Engineer: A phenylalanine lies among tyrosines and charged side chains on the strands of our target, a DUF4279 domain-containing protein from an unclassified Pseudomonas. The binder is a nanobody.

Target sequence: MINKKYYIVSAIYAKGDNLNPEEVSSALRLTPTETRSKGALKFLPNGEEIVAPIGLWELREESYSESLDEFIVELIRKYHLIGERKSSLSSVEEFFLDLFISVVSYSDTDTNLVFTLRPDTIVKMNEIGIPIKFTINISADG

Starting nanobody: DVQLQASGGGSVQAGGSLRLSCVASQNVTRFYIMGWYRQVPGSQRERVALITRRRAYYAGSVEGRFTISRDNAKNSIYLQMNNLKPEDSAVYYCRASKRESYWGQGTQVTVSS

Predicted structure:
């Protein structure tokens, strides 16, 4: 049997025009992987300059997994009650957990992505307290 | 607005080599996964190679012959194709994905027997 492998990027995003990244880090008790304030300059490798269109606080983590069910259990444990930590952050306009999931094992016949949410799992996911977005990257879509 | 520019296609004899390039208009480190796909008219696009920040994955038909790589300073990914076979003939497209997927315009590879 082909052992299915998933590449997963989970990212907490906080965005806002007046976002102060240090306040977000303190409130969440988390160290971000990337921050920027609105209007900040960034230079691309080709020398081009871009201006940040909105303030951003991002905590991104890559993982490789053979079980989406186990990944979801770990996700719940990691981000339990994170929505409660946001309540003091009036400058945060968007706050959500983004899950990018792609099947990276080779299979020309099996592109399905299957996981099960039991009722007790759904209750615990709700306790994370922020929107959870799923971006499913299917390799068979042309 | 993300644009991908694929190049490096051409005609070669069987056993030959080509190197495809894909240049992104934005920093390639922003994407979670990039890759190369190929398509013969009348067929679905088929995945050829994928690259994450740390790992590469290949279709069985090209493993050992093709190598995908990333050059962040040049904002590019590449596909080194060695020992080409006539069945490798196709239009090759690069793809970059984060929340949305972006496709290059394609570059034709033709392998003569």
């Amino acid at each position: 049997m082909i052992n299915k492998k998933y590449y997963i990027v989970s990212a907490i995003y906080a965005k806002g025009d007046n976002l102060n990244p240090e306040e977000v880090s303190s409130a969440l008790r988390l160290t971000p992987t990337e921050t920027r304030s609105k209007g900040a300059l960034k230079f691309l490798p080709n020398g081009e300059e871009i201006v940040a269109p909105i303030g951003l606080w991002e905590l991104r983590e890559e993982s490789y997994s053979e079980s989406l069910d186990e990944f979801i259990v770990e996700l719940i444990r990691k981000y339990h009650l994170i929505g409660e930590r946001k309540s003091s952050l009036s400058s945060v306009e968007e706050f959500f957990l983004d899950l990018f999931i792609s099947v990276v094992s080779y299979s020309d016949t099996d592109t399905n992505l299957v996981f099960t949410l039991r009722p007790d799992t759904i209750v615990k996911m709700n306790e994370i307290g922020i929107p959870i977005k799923f971006t499913i990257n299917i390799s068979a879509d042309g | 607005d993300v644009q991908l520019q694929a190049s490096g296609g051409g005609s070669v004899q069987a056993g030959g080599s080509l190197r495809l390039s894909c240049v992104a208009s934005q920093n390639v480190t922003r994407f979670y996964i990039m890759g190369w796909y190929r398509q013969v008219p009348g067929s679905q696009r088929e995945r050829v190679a994928l690259i994450t920040r740390r790992r590469a994955y290949y279709a069985g038909s090209v493993e050992g012959r093709f190598t995908i790589s990333r050059d962040n300073a040049k904002n590019s990914i590449y596909l080194q194709m060695n020992n080409l076979k006539p069945e490798d003939s196709a239009v090759y497209y690069c793809r970059a994905s984060k929340r949305e997927s972006y496709w290059g315009q394609g570059t034709q590879v033709t392998v003569s027997s």

Analyst: That is the target's Phe100, initially covered by the binder's Tyr32, Ile33 and Ser97. Numbering is sequential along each chain, not an antibody scheme. All structures and binding effects here are computed predictions, not experimental findings.

Engineer: Call the best design so far the reference. Would the binder bind better or worse after T52N+R99K?

Analyst: Far worse, by prediction. In the reference, Thr52 in CDR2 touches target Tyr7 and hydrogen-bonds to Tyr64, while Arg99 in CDR3 lies near target Lys15 and Lys133. The variant has no reliable placement, and neither substitution can be singled out.

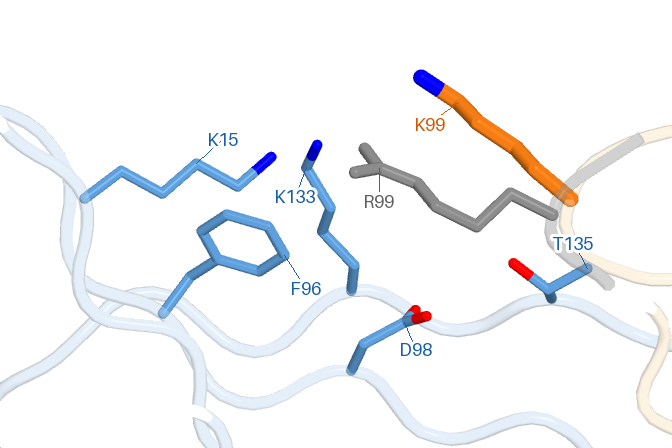
R99K near target Lys15 and Lys133, with the old side chain gray, the new orange and target residues blue. The close-ups each come from a single predicted structure, whose polar contacts are dashed; the text follows the consensus of the predictions, so the two can differ.

Engineer: Does R53K+Y57V+K98I reduce affinity?

Analyst: Yes, predicted affinity falls steeply. Binder Arg53 normally forms a salt bridge with target Glu62, and binder Tyr57 rests against target Tyr64 and Val104; binder Lys98 is peripheral. Disturbing those CDR2 contacts may explain why no convincing complex emerges.

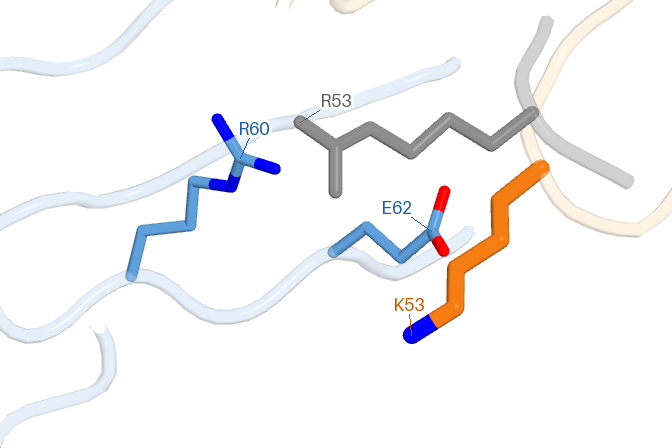
R53K beside target Arg60 and Glu62.

Engineer: Does I33L+R55D hurt binding?

Analyst: No, predicted binding is essentially unchanged, so the reference stays. Leucine keeps isoleucine's contact with target Phe100, and aspartate replaces arginine's packing against target Tyr64 with a hydrogen bond.

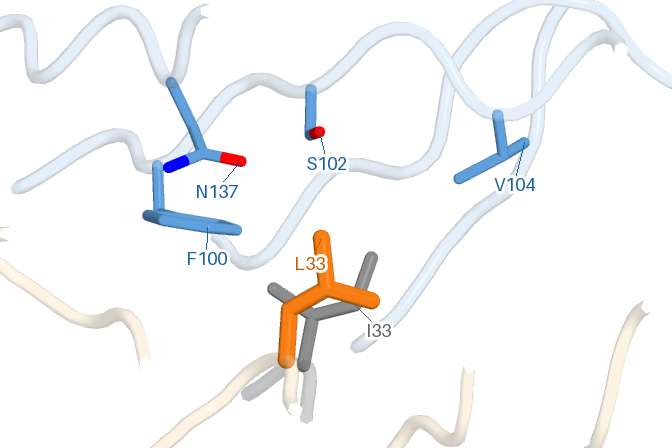
I33L with target Phe100, Ser102 and Val104.

Engineer: Does N27Q+S101P give better affinity than the reference?

Analyst: No, far poorer predicted affinity, with no dependable binding geometry. Binder Asn27 has no stable contact and Ser101 only grazes target Asn137, so the contacts don't explain this.

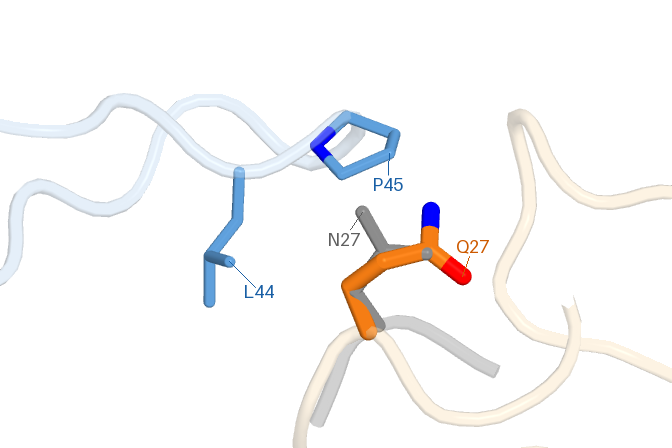
N27Q overlaid on the reference pose, near target Leu44 and Pro45.

Engineer: Would binding be better or worse after L50M+T52F+R55F?

Analyst: Much worse, the model suggests. The original CDR2 residues fit against target Val104, Tyr7 and Tyr64. The added rings might crowd that patch, though the variant's position is too uncertain to tell.

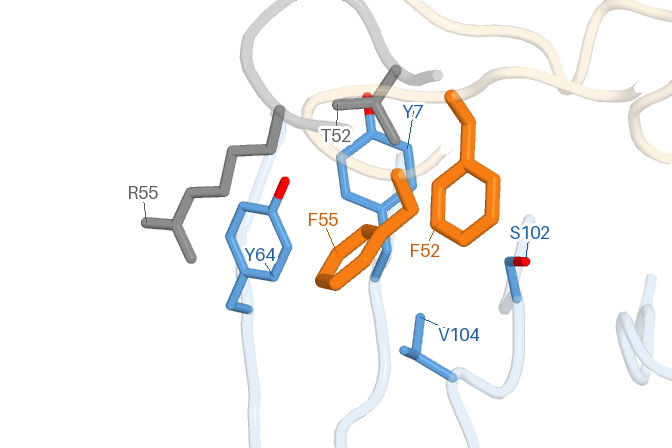
T52F+R55F with target Tyr7, Tyr64 and Val104.

Engineer: Does Y58I lower affinity?

Analyst: No, modelled affinity stays about level, and tyrosine is retained. Either side chain merely brushes target Tyr106, so little seems at stake.

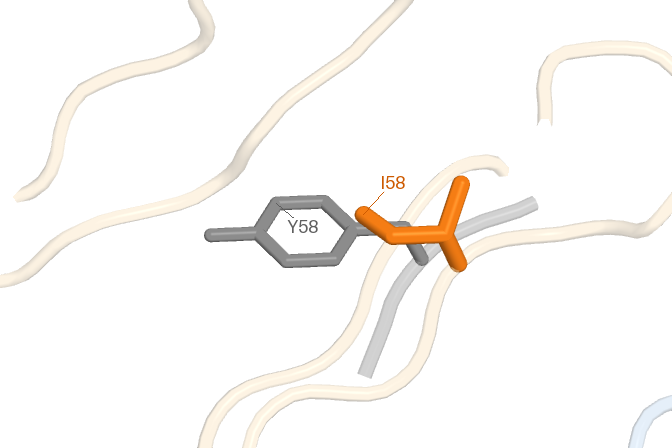
Y58I, with no target residue close enough to draw.

Engineer: Does R30D harm binding?

Analyst: No, it is predicted to help. Arg30 in CDR1 has no steady partner, whereas aspartate forms a salt bridge with target Lys42. Negative charge plausibly suits this neighborhood, and the variant becomes the reference.

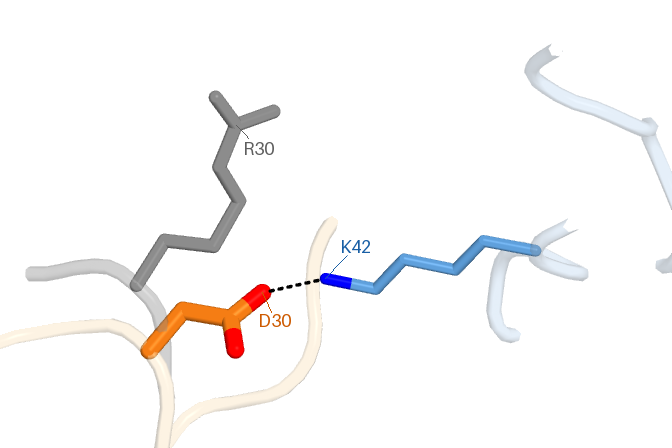
R30D beside target Lys42.

Engineer: Does R53I+R55D improve on that reference's affinity?

Analyst: No, computed affinity is poorer. Isoleucine touches target Glu62 but cannot keep the salt bridge, which passes to binder Arg54. Aspartate again hydrogen-bonds to target Tyr64. Its earlier tolerance points toward R53I as the cost, without isolating it.

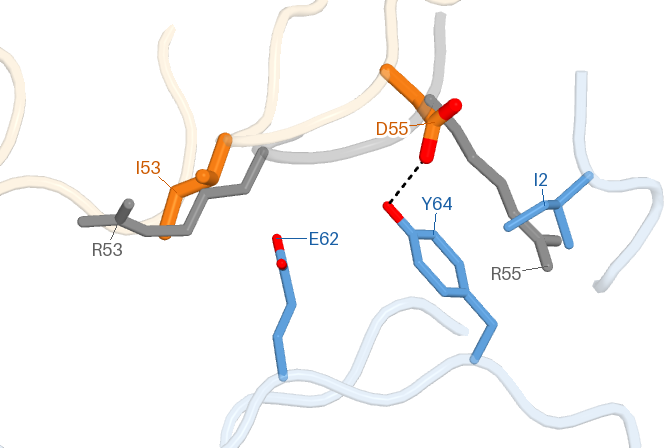
R53I+R55D with target Ile2, Glu62 and Tyr64.

Engineer: Would the binder fare better or worse with R55G+S97E?

Analyst: Far worse in predicted binding, with no settled pose. Ser97 in CDR3 touches target Phe100 and hydrogen-bonds to Asn137, where a longer, charged side chain may fit badly. Glycine also removes the side chain lying against target Tyr64.

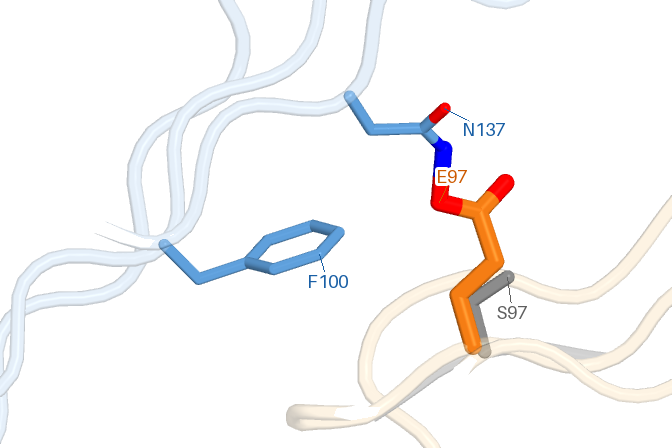
S97E beside target Phe100 and Asn137.

Engineer: Does Y57L reduce affinity?

Analyst: Yes, a reduction is predicted. Leucine still touches target Val104, as tyrosine does. Perhaps the broad ring covers this surface better, but the contacts alone don't settle it.

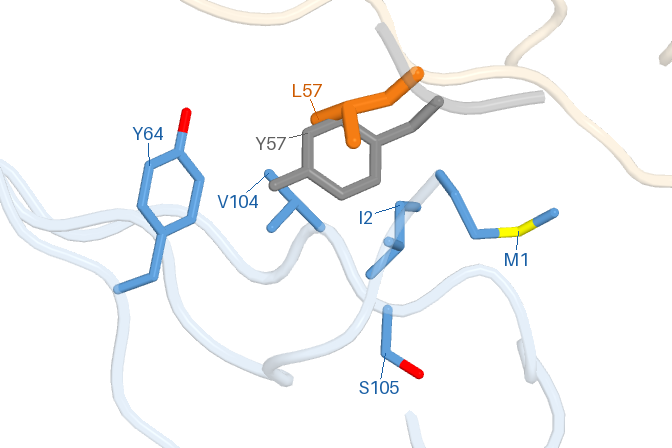
Y57L with target Tyr64, Val104 and Ser105.

Engineer: Does I33L+R54K+A59F hurt binding?

Analyst: No, it helps in the model, and all three carry forward. Binder Leu33 reaches target Tyr7 as well as Phe100, and binder Phe31 gains a backbone hydrogen bond to target Arg60. The new lysine and phenylalanine only skim the surface. Better CDR1 seating may contribute, but I33L brings no gain alongside R55D, so credit remains unassigned.

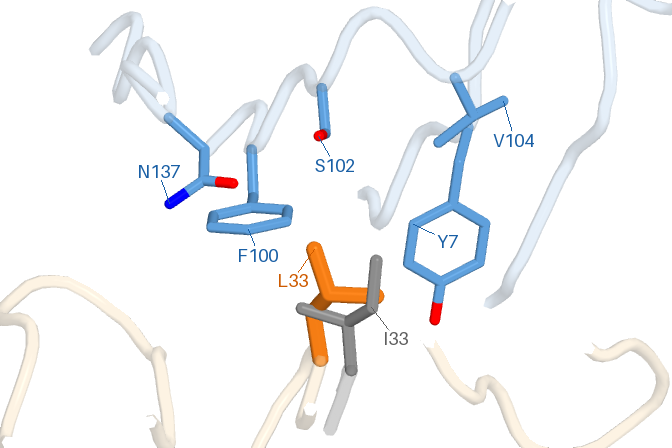
I33L with target Tyr7 and Phe100.

Engineer: Does R53E+R99S give better affinity than this reference?

Analyst: Yes, better predicted affinity, and both are kept. Serine hydrogen-bonds to target Lys133, replacing an arginine close to that lysine and Lys15, which probably relieves repulsion. Binder Arg53 by now hardly contacts target Glu62; glutamate makes a backbone hydrogen bond there. Binder Thr52 also bonds to Glu62, and binder Tyr32 reaches target Asp98. Either substitution could drive the gain.

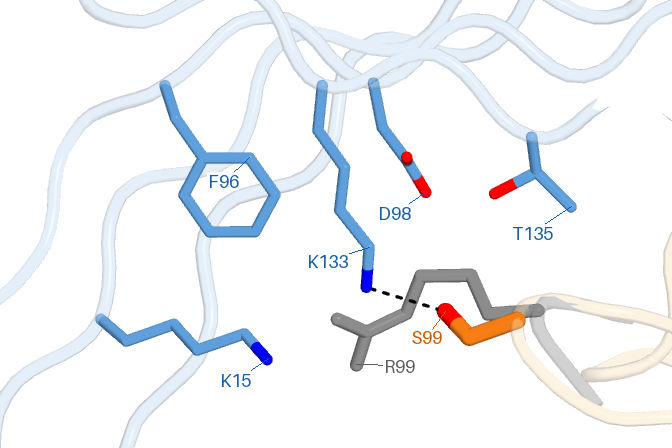
R99S with target Lys15, Asp98 and Lys133.

Engineer: Would binding be stronger or weaker after T52H?

Analyst: Far weaker, by prediction, without a credible docking arrangement. Threonine sits against target Tyr7 while hydrogen-bonding to Glu62 and Tyr64. Histidine probably cannot match that compact fit, consistent with the variants containing asparagine or phenylalanine here.

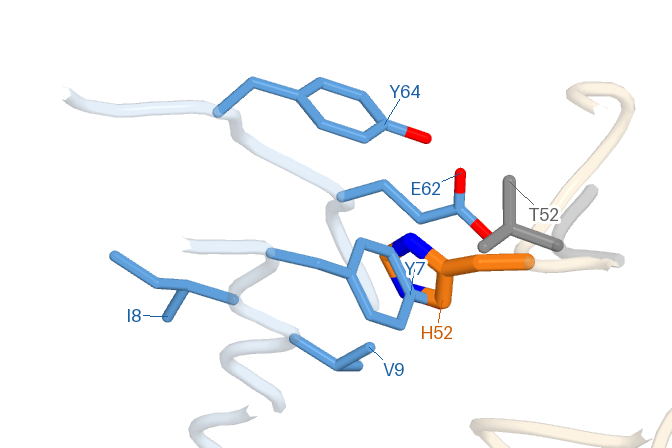
T52H overlaid on the reference pose, with target Tyr7, Glu62 and Tyr64.

Engineer: Does Y32N+L33I lower affinity?

Analyst: Yes, sharply in the model. Asparagine still touches target Val9 and Phe100 and bonds to Arg60, but loses tyrosine's hydrogen bonds to target Tyr13 and Asp98. Isoleucine gives up target Tyr7, and backbone bonds to target Arg60 and Glu62 disappear, suggesting wider loosening.

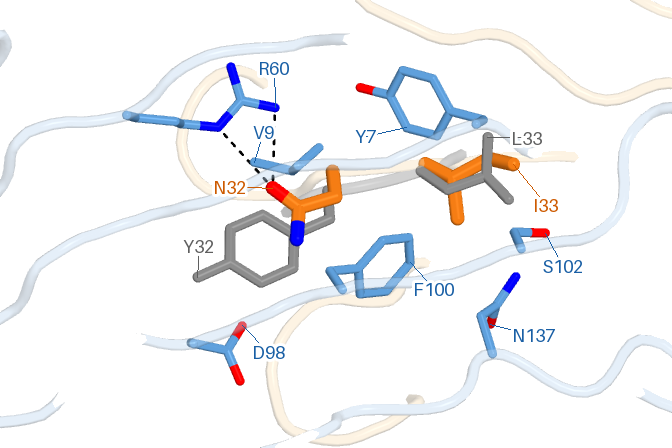
Y32N+L33I with target Tyr7, Val9, Arg60, Asp98 and Phe100.

Engineer: Does Y32W hurt binding?

Analyst: Yes, predicted binding suffers greatly. Tryptophan preserves packing against target Val9, Arg60 and Phe100, yet also loses the bonds to Tyr13 and Asp98. Although other CDR1 contacts shift too, this suggests that tyrosine's hydroxyl matters along with its ring.

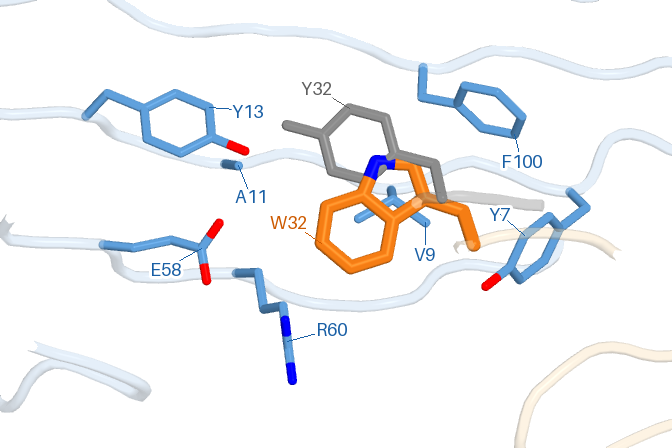
Y32W with target Val9, Tyr13, Arg60 and Phe100.

Engineer: Does L33N+R55Y beat the reference's affinity?

Analyst: No, expected affinity is poorer. Asparagine hydrogen-bonds to target Tyr7 but leaves Phe100. Tyrosine keeps target Tyr64 while exchanging Met1 for Ile2. Lost hydrophobic cover may matter, as may lost CDR3 bonds to target Asn137 and Ile138.

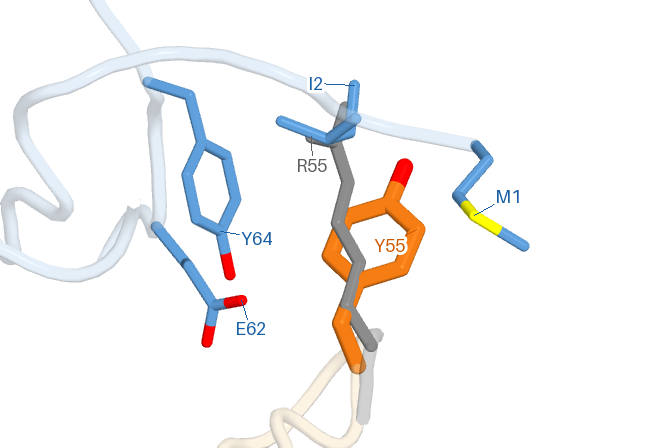
R55Y with target Met1, Ile2 and Tyr64.

Engineer: Would the binder bind better or worse after L33A?

Analyst: Far worse, according to the prediction. Alanine scarcely reaches target Tyr7 and Phe100, which leucine bridges, and hydrogen bonds to target Tyr64 and Ile138 vanish. A methyl group seems too small to fill that space.

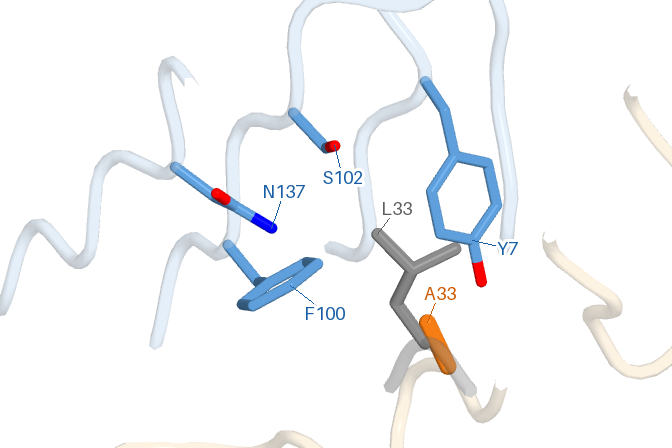
L33A with target Tyr7 and Phe100.

Engineer: Which design is best overall?

Analyst: The one carrying R30D+I33L+R53E+R54K+A59F+R99S, predicted to bind far better than the start, with a confidently modelled interface.

Final sequence: DVQLQASGGGSVQAGGSLRLSCVASQNVTDFYLMGWYRQVPGSQRERVALITEKRAYYFGSVEGRFTISRDNAKNSIYLQMNNLKPEDSAVYYCRASKSESYWGQGTQVTVSS

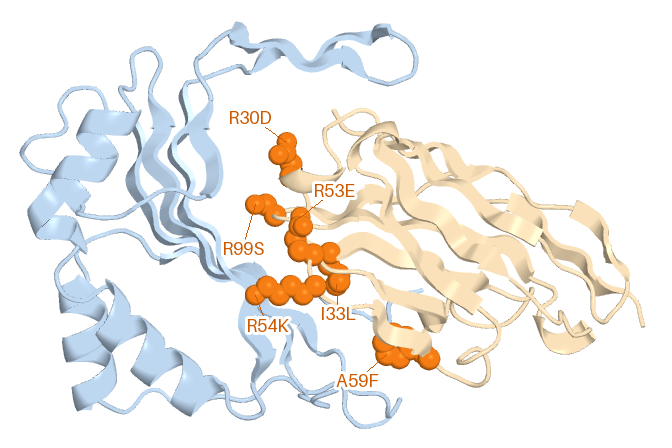
The final complex, with the target pale blue, the binder pale orange and side chains that differ from the start as orange spheres.

Engineer: What does this target want from a binder?

Analyst: The predictions favor a close fit around its aromatic residues. Binder Tyr32 supplies a ring for target Val9 and Phe100, plus hydrogen bonds to Tyr13 and Asp98. Position 33 favors a leucine-sized hydrophobe between target Tyr7 and Phe100. In CDR2, small, polar Thr52 suits target Glu62 and Tyr64, and aromatic Tyr57 suits target Val104. Framework Arg47 bonds to the target backbone at Val103 and Ser105, though no variant tests it.

Around that core, the predictions favor aspartate at binder position 30, paired first with target Lys42 and finally with Arg36. They also favor neutral Ser99 beside the target's lysines, in combination with binder Glu53. They argue against replacing Tyr32, enlarging Thr52, shrinking Leu33 or removing the ring of Tyr57.